Interviewer: A phenylalanine in a loop marks this site on the target, an acylphosphatase-2-like protein from Bilateria.

The target sequence is: MATGGKAESKTSVDFEVFGKVQGVFFRKNTQKTALSHGIVGWVKNTSQGTVQGQCQGTESKMKIMKEWLSKVGSKKSRIDNCDFKNERNIQSFEYRSFKITH

The starting minibinder is: NQRRREAKRRELRGKLREGRRYYEENYASASPEAKAKARLFEAALNELEELLAEEVTTQEDLNDYESEHDRHYAAFQRQ

Predicted complex (target, then binder):
């Protein structure tokens, strides 16, 4: 463990992804990626053509998740931009799972 | 279990065809507000179509994408 017996800090971030991100399994792959890193939160398609949500996880895992959301995405997606907002430390996770919402 | 999934896939192909036809017939004349709902429906149609093109799918995925399709179809129809 990088902190020598200390629990890694937990963070929360809101995100919005712009580009060709709807209709390409972006939400399903966001959910799969989040679950594989112990990240909780939610994701949805917006009427503006974007994908929006919130991720909460340990600092190291959130770094991986933010990279995926901004640079990788689903196979058929094209990420033009990803905004991150309200990034903060949290004491406990606010969700029990990672869900696709509507 | 495989036979149930294949029967479901056939049912969903019919829904996809109907949904595509409705979209094509109603998109051009829709208001800007209705077009926003239509784009969410189109995204659902695209994902359902791609799911059905895969050889291996789970029943859970079929049910989830049907629900998404039906929700957005209804929302566009209400316009």
């Amino acid at each position: 463990m990088a902190t020598g017996g200390k629990a890694e800090s937990k963070t929360s971030v809101d995100f919005e992804v712009f580009g060709k991100v709807q209709g390409v399994f972006f939400r399903k792959n966001t959910q799969k990626t989040a679950l594989s890193h112990g990240i909780v939160g939610w994701v949805k398609n917006t009427s503006q053509g974007t994908v929006q949500g919130q991720c909460q996880g340990t600092e190291s895992k959130m770094k991986i998740m933010k990279e995926w959301l901004s640079k990788v995405g689903s196979k058929k997606s094209r990420i033009d931009n990803c905004d991150f907002k309200n990034e903060r430390n949290i004491q406990s996770f606010e969700y029990r799972s990672f869900k696709i919402t509507h | 279990n495989q036979r149930r999934r294949e029967a479901k896939r056939r049912e969903l192909r019919g829904k996809l065809r109907e949904g595509r036809r409705y979209y094509e017939e109603n998109y051009a004349s829709a208001s800007p507000e209705a077009k926003a709902k239509a784009r969410l429906f189109e995204a659902a149609l695209n994902e359902l179509e791609e799911l059905l093109a895969e050889e291996v799918t789970t029943q859970e995925d079929l049910n989830d994408y049907e629900s998404e399709h039906d929700r957005h179809y209804a929302a566009f129809q209400r316009q």

How do they meet?

Designer: The binder's second and third helices lie against that residue, Phe25, and its surroundings. All structures and outcomes here are computed, with no experimental confirmation.

Interviewer: How does E47G alter recognition of the target?

Designer: Predicted recognition worsens sharply. The binder's Glu47, on helix 2, rests against target Gly23 and Phe25, hydrogen-bonds to the backbone of Val24 and Phe25, and forms a salt bridge with Arg27. Glycine has no side chain to do this, and no reliable pose emerges.

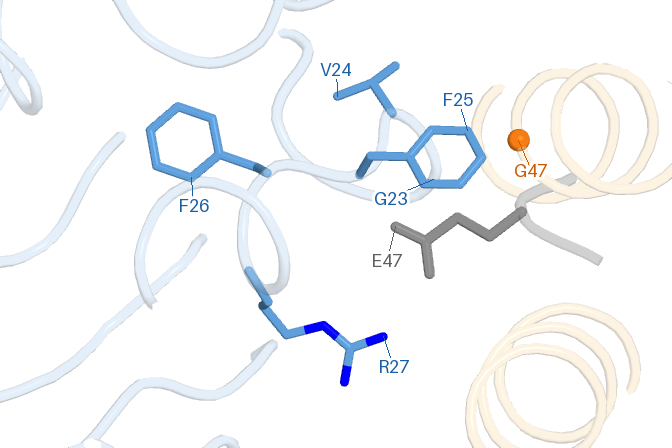
E47G beside target Val24, Phe25 and Arg27, with the old side chain gray, the new one orange and target residues blue. In every panel, a dashed line is a polar contact in that particular model; some don't hold up in repeat predictions, and the text doesn't count them.

Interviewer: Does L40V+E50Q outperform the start at binding?

Designer: No, it is predicted to underperform badly. On helix 2, Leu40 lies against target Asn45, Thr46 and Ser47, while Glu50 touches target Phe25 and pairs with Lys76. The variant cannot be placed confidently, and either valine's shorter reach or glutamine's missing charge could be responsible.

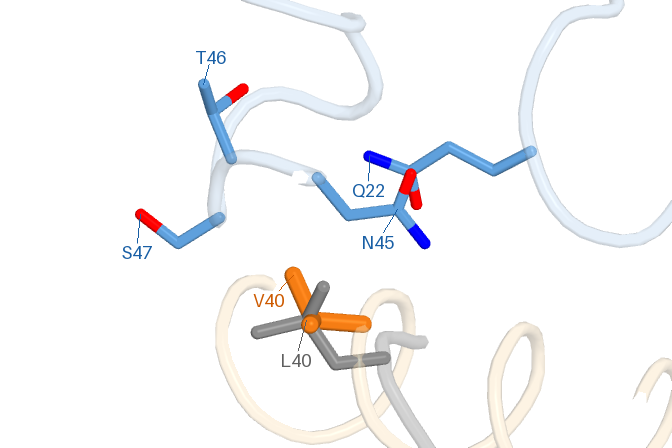
L40V near target Asn45, Thr46 and Ser47.

Interviewer: True or false: A43H+E54I would bind better than the start.

Designer: False, it is expected to do far worse. Ala43 on helix 2 sits against target Gln22, and Glu54, in a binder loop, grazes target Phe25. Histidine may crowd a small space, but the pose is uncertain and the swaps come together.

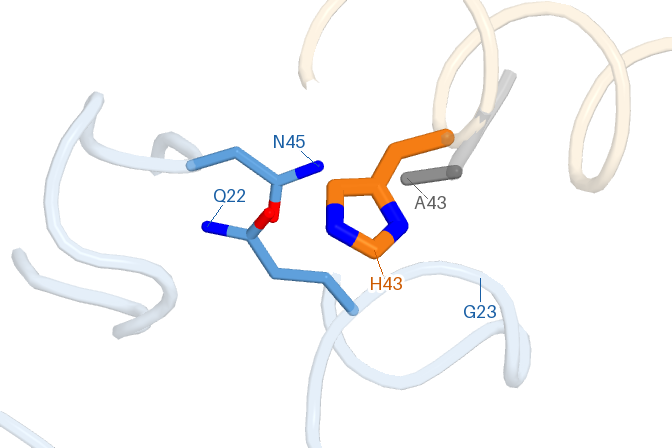
A43H near target Gln22, Gly23 and Asn45.

Interviewer: So if I introduce E47Y, does binding go down?

Designer: Yes, predicted binding drops steeply, with no dependable pose. Tyrosine is bulky and neutral, so it probably cannot replace a carboxylate against the target's loop backbone and Arg27.

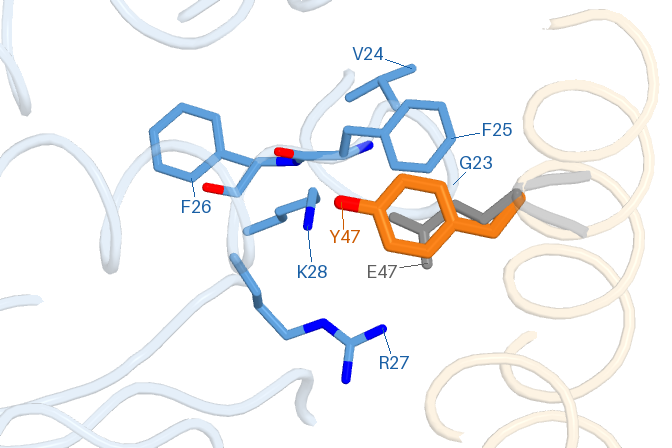
E47Y laid onto the earlier pose, near target Val24, Phe25 and Arg27.

Interviewer: What does A36H+Y65F do to recognition?

Designer: Modelled recognition is much poorer. Ala36 on helix 2 only brushes target Ser47, while Tyr65 on helix 3 leans on target Phe25 and Lys28. One swap adds bulk and the other removes a hydroxyl. Their effects cannot be separated, and the new contacts are unresolved.

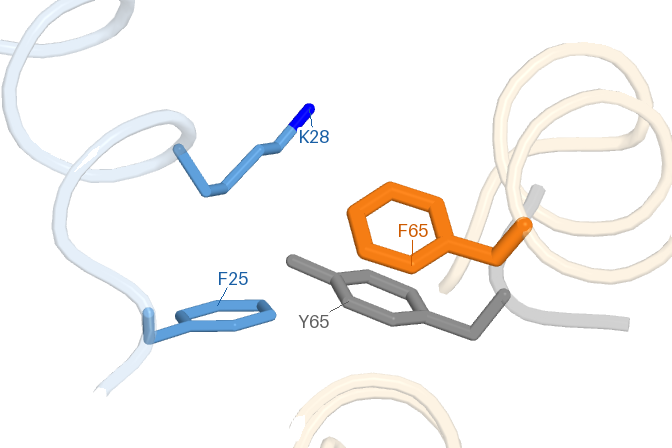
Y65F beside target Phe25 and Lys28.

Interviewer: Does E47R bind better than the start?

Designer: No, it falls far behind in the prediction and finds no convincing placement. A positive side chain replaces the negative partner of target Arg27, so attraction plausibly becomes repulsion.

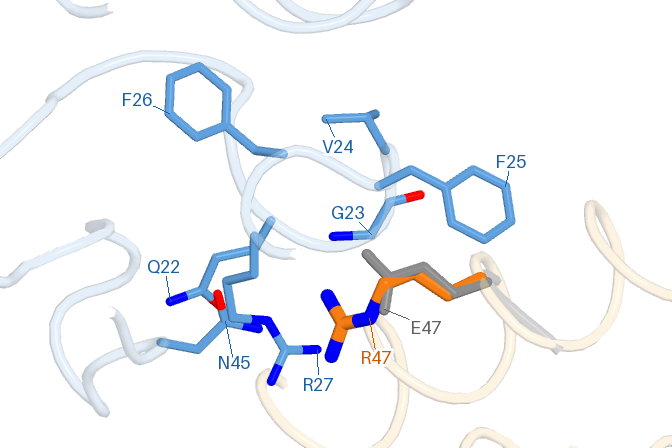
E47R laid onto the earlier pose, near target Phe25 and Arg27.

Interviewer: True or false: D64F would outperform the start.

Designer: True, predicted binding is far better. Asp64 on helix 3 has no steady target contact, whereas phenylalanine reaches Ile100 on a target strand. Covering that hydrophobic side chain seems to outweigh losing the hydrogen bond from binder Glu68 to target His102. This becomes the best design so far, and the next step builds on it.

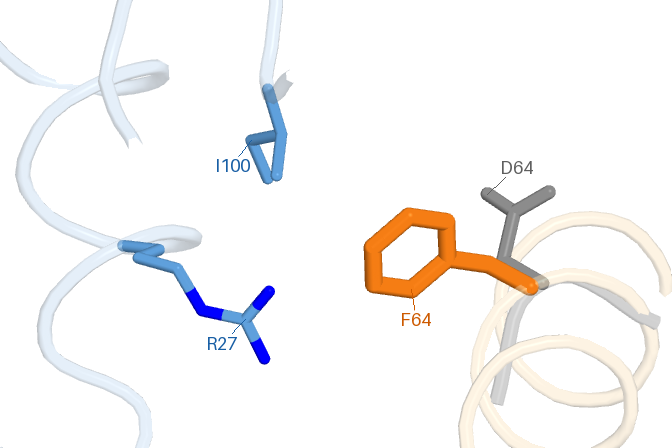
D64F with target Arg27 and Ile100.

Interviewer: If I add L40Q, does binding go down?

Designer: Yes, it is predicted to drop. The binder's Leu40 fits against target Asn45 and Ser47, while glutamine only skims those and Thr46. Although the patch is polar, leucine's close fit apparently counts for more than a polar amide. Leucine stays.

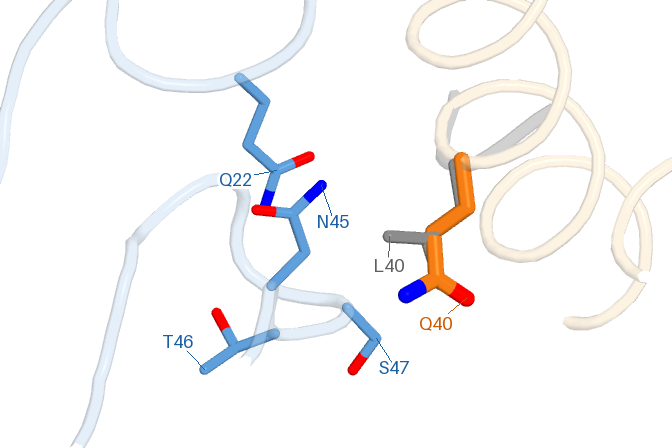
L40Q facing target Asn45, Thr46 and Ser47.

Interviewer: How does E47D change recognition?

Designer: Computed recognition worsens greatly. Aspartate keeps the packing, the salt bridge to target Arg27 and the bond to the Phe25 backbone, but loses the bond to Val24. Elsewhere, binder Leu40, Tyr65 and Arg71 lose interactions with target Asn45, Phe25 and His102, respectively. New contacts, from binder Glu54 to target Phe25 and Lys32 and from binder Glu60 to target Lys99, do not compensate. The shorter side chain may pull the binder out of position.

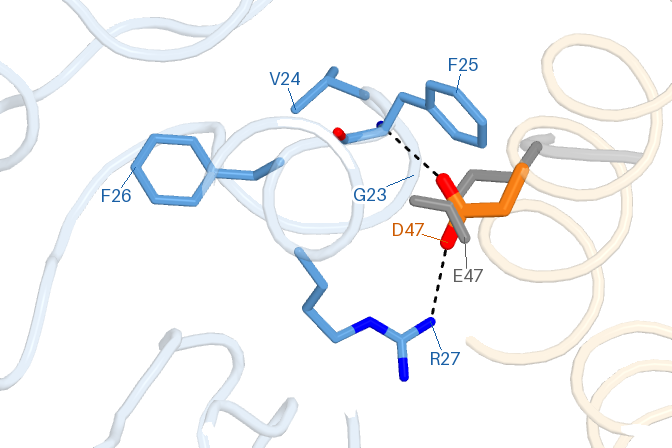
E47D beside target Val24, Phe25 and Arg27.

Interviewer: Does E50M outperform the best design so far?

Designer: Yes, it is predicted to bind better. The binder's Met50 gives up the salt bridge to target Lys76 but still lies against Lys76 and Phe25, and now reaches Val24. A flexible nonpolar chain seems to suit this patch better than a charge does. E50M is carried forward.

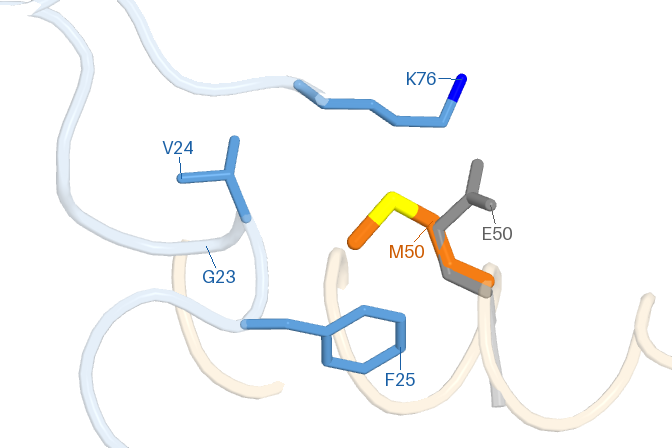
E50M among target Val24, Phe25 and Lys76.

Interviewer: True or false: adding Q2R+R71Y would improve binding.

Designer: True, according to the prediction, and both swaps are kept. Position 2, on helix 1, makes no steady target contact either way. On helix 3, Arg71 touches and hydrogen-bonds to target His102, and tyrosine keeps only the packing. Contact between the rings is a plausible reason for the gain, but neither swap is tested alone.

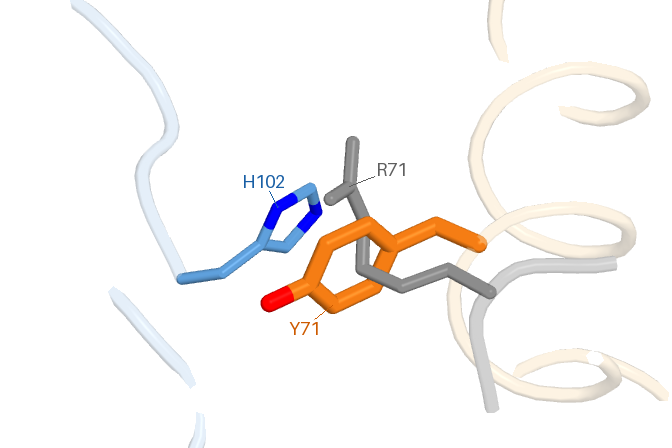
R71Y beside target His102.

Interviewer: So with R39Q+L40N, does binding go down?

Designer: Yes, modelled binding drops. Binder position 39 grazes target Ser47 before and after. Leu40 rests on target Asn45, whereas asparagine merely brushes Gln22, Thr46 and Ser47. That echoes L40Q and suggests lost packing, though R39Q may contribute.

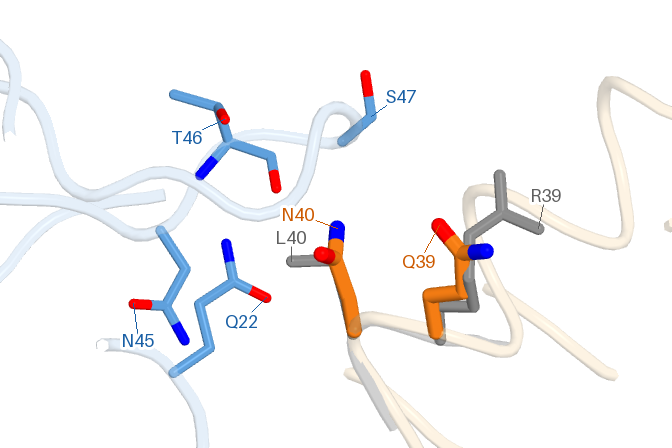
R39Q+L40N near target Gln22, Asn45, Thr46 and Ser47.

Interviewer: How does E54I+E68R affect recognition?

Designer: Predicted recognition is far worse, with no trustworthy pose. Binder Glu54 hardly meets target Phe25, but in the best design so far Glu68 pairs with target Arg27 and again hydrogen-bonds to His102. Reversing that charge is a likely cause, although E54I is also present in an earlier losing pair.

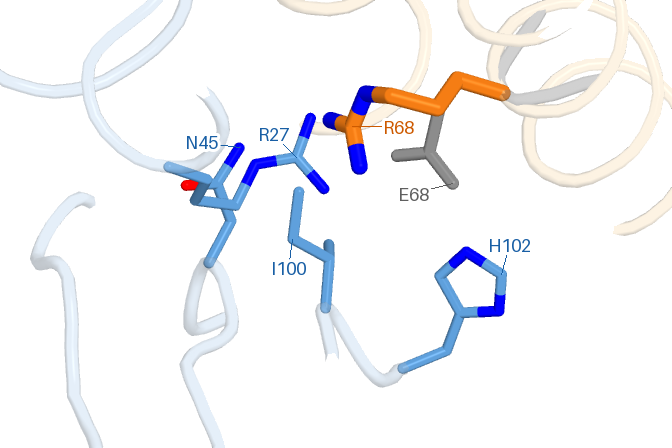
E68R laid onto the earlier pose, near target Arg27 and His102.

Interviewer: Does F64H+E68R beat the best design so far?

Designer: No, its expected binding is much weaker and its placement uncertain. The same charge reversal beside target Arg27 now comes with a more polar ring replacing binder Phe64, which lies against target Lys28 and Ile100. Sharing E68R with the previous step casts suspicion on that swap without isolating it.

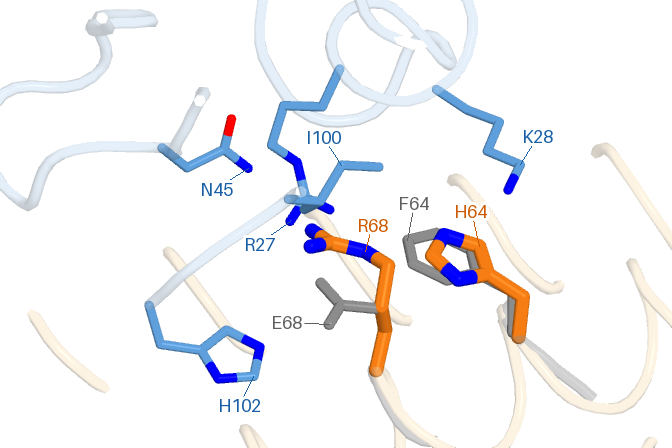
F64H+E68R laid onto the earlier pose, near target Arg27, Lys28, Ile100 and His102.

Interviewer: True or false: E47I+F64L would outperform the best design so far.

Designer: False, it is predicted to fall far short, without a settled pose. Isoleucine's side chain cannot bond to the target's loop backbone or pair with Arg27, and leucine offers target Lys28 and Ile100 less surface. The other Glu47 swaps suggest the first loss could be enough.

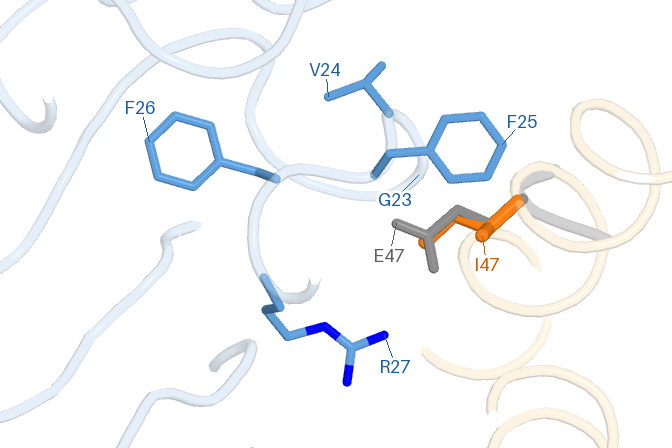
E47I laid onto the earlier pose, near target Val24, Phe25 and Arg27.

Interviewer: If I introduce H72F, does binding go down?

Designer: No, predicted binding holds about steady. His72 on helix 3 just grazes target His102, and phenylalanine sits more fully against it. The contacts do not explain why this brings no gain, and the swap is not kept.

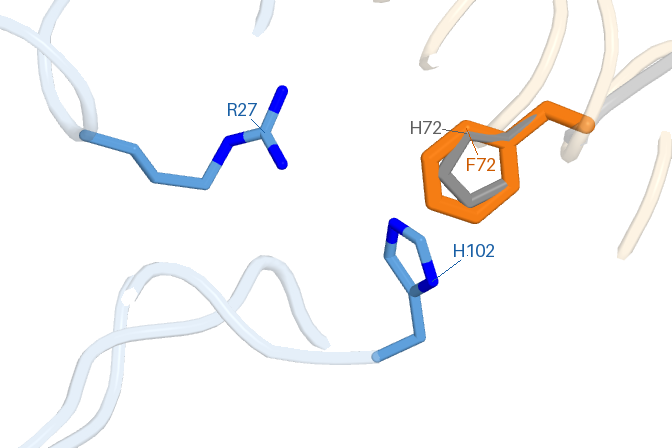
H72F near target Arg27 and His102.

Interviewer: Which design is best overall?

Designer: The one carrying Q2R+E50M+D64F+R71Y, which has a confidently modelled interface and far better predicted binding than the start.

Its sequence is: NRRRREAKRRELRGKLREGRRYYEENYASASPEAKAKARLFEAALNELEMLLAEEVTTQEDLNFYESEHDYHYAAFQRQ

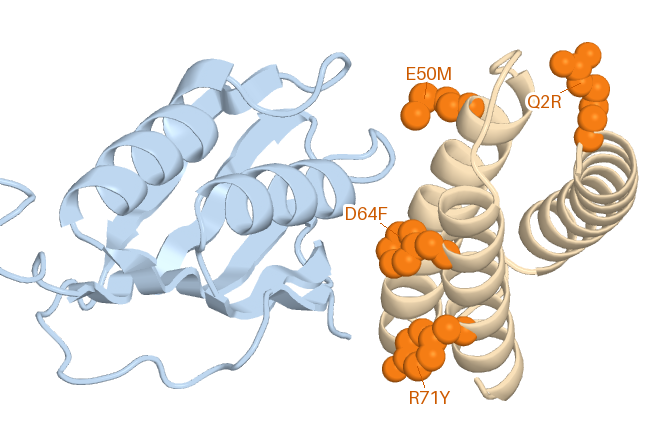
The whole final complex, with the target pale blue, the binder pale orange and side chains that differ from the start as orange spheres.

Interviewer: What does this target want from a binder?

Designer: The predictions favor glutamate at binder position 47, with both the charge for target Arg27 and the length to bond to the backbone of Val24 and Phe25. Every replacement tried fares far worse, even aspartate.

Around it they favor nonpolar and aromatic packing: methionine at 50 against target Val24, Phe25 and Lys76, phenylalanine at 64 against target Lys28 and Ile100, and leucine at 40 against target Asn45. Binder Leu51 and Tyr65 also flank target Phe25. Paired swaps give more tentative support to a small residue at 43, glutamate at 68 facing target Arg27, and tyrosine at 71 beside target His102.

They argue against polar amides at binder position 40, positive charges facing target Arg27, and assuming that an added contact or salt bridge must make a better design.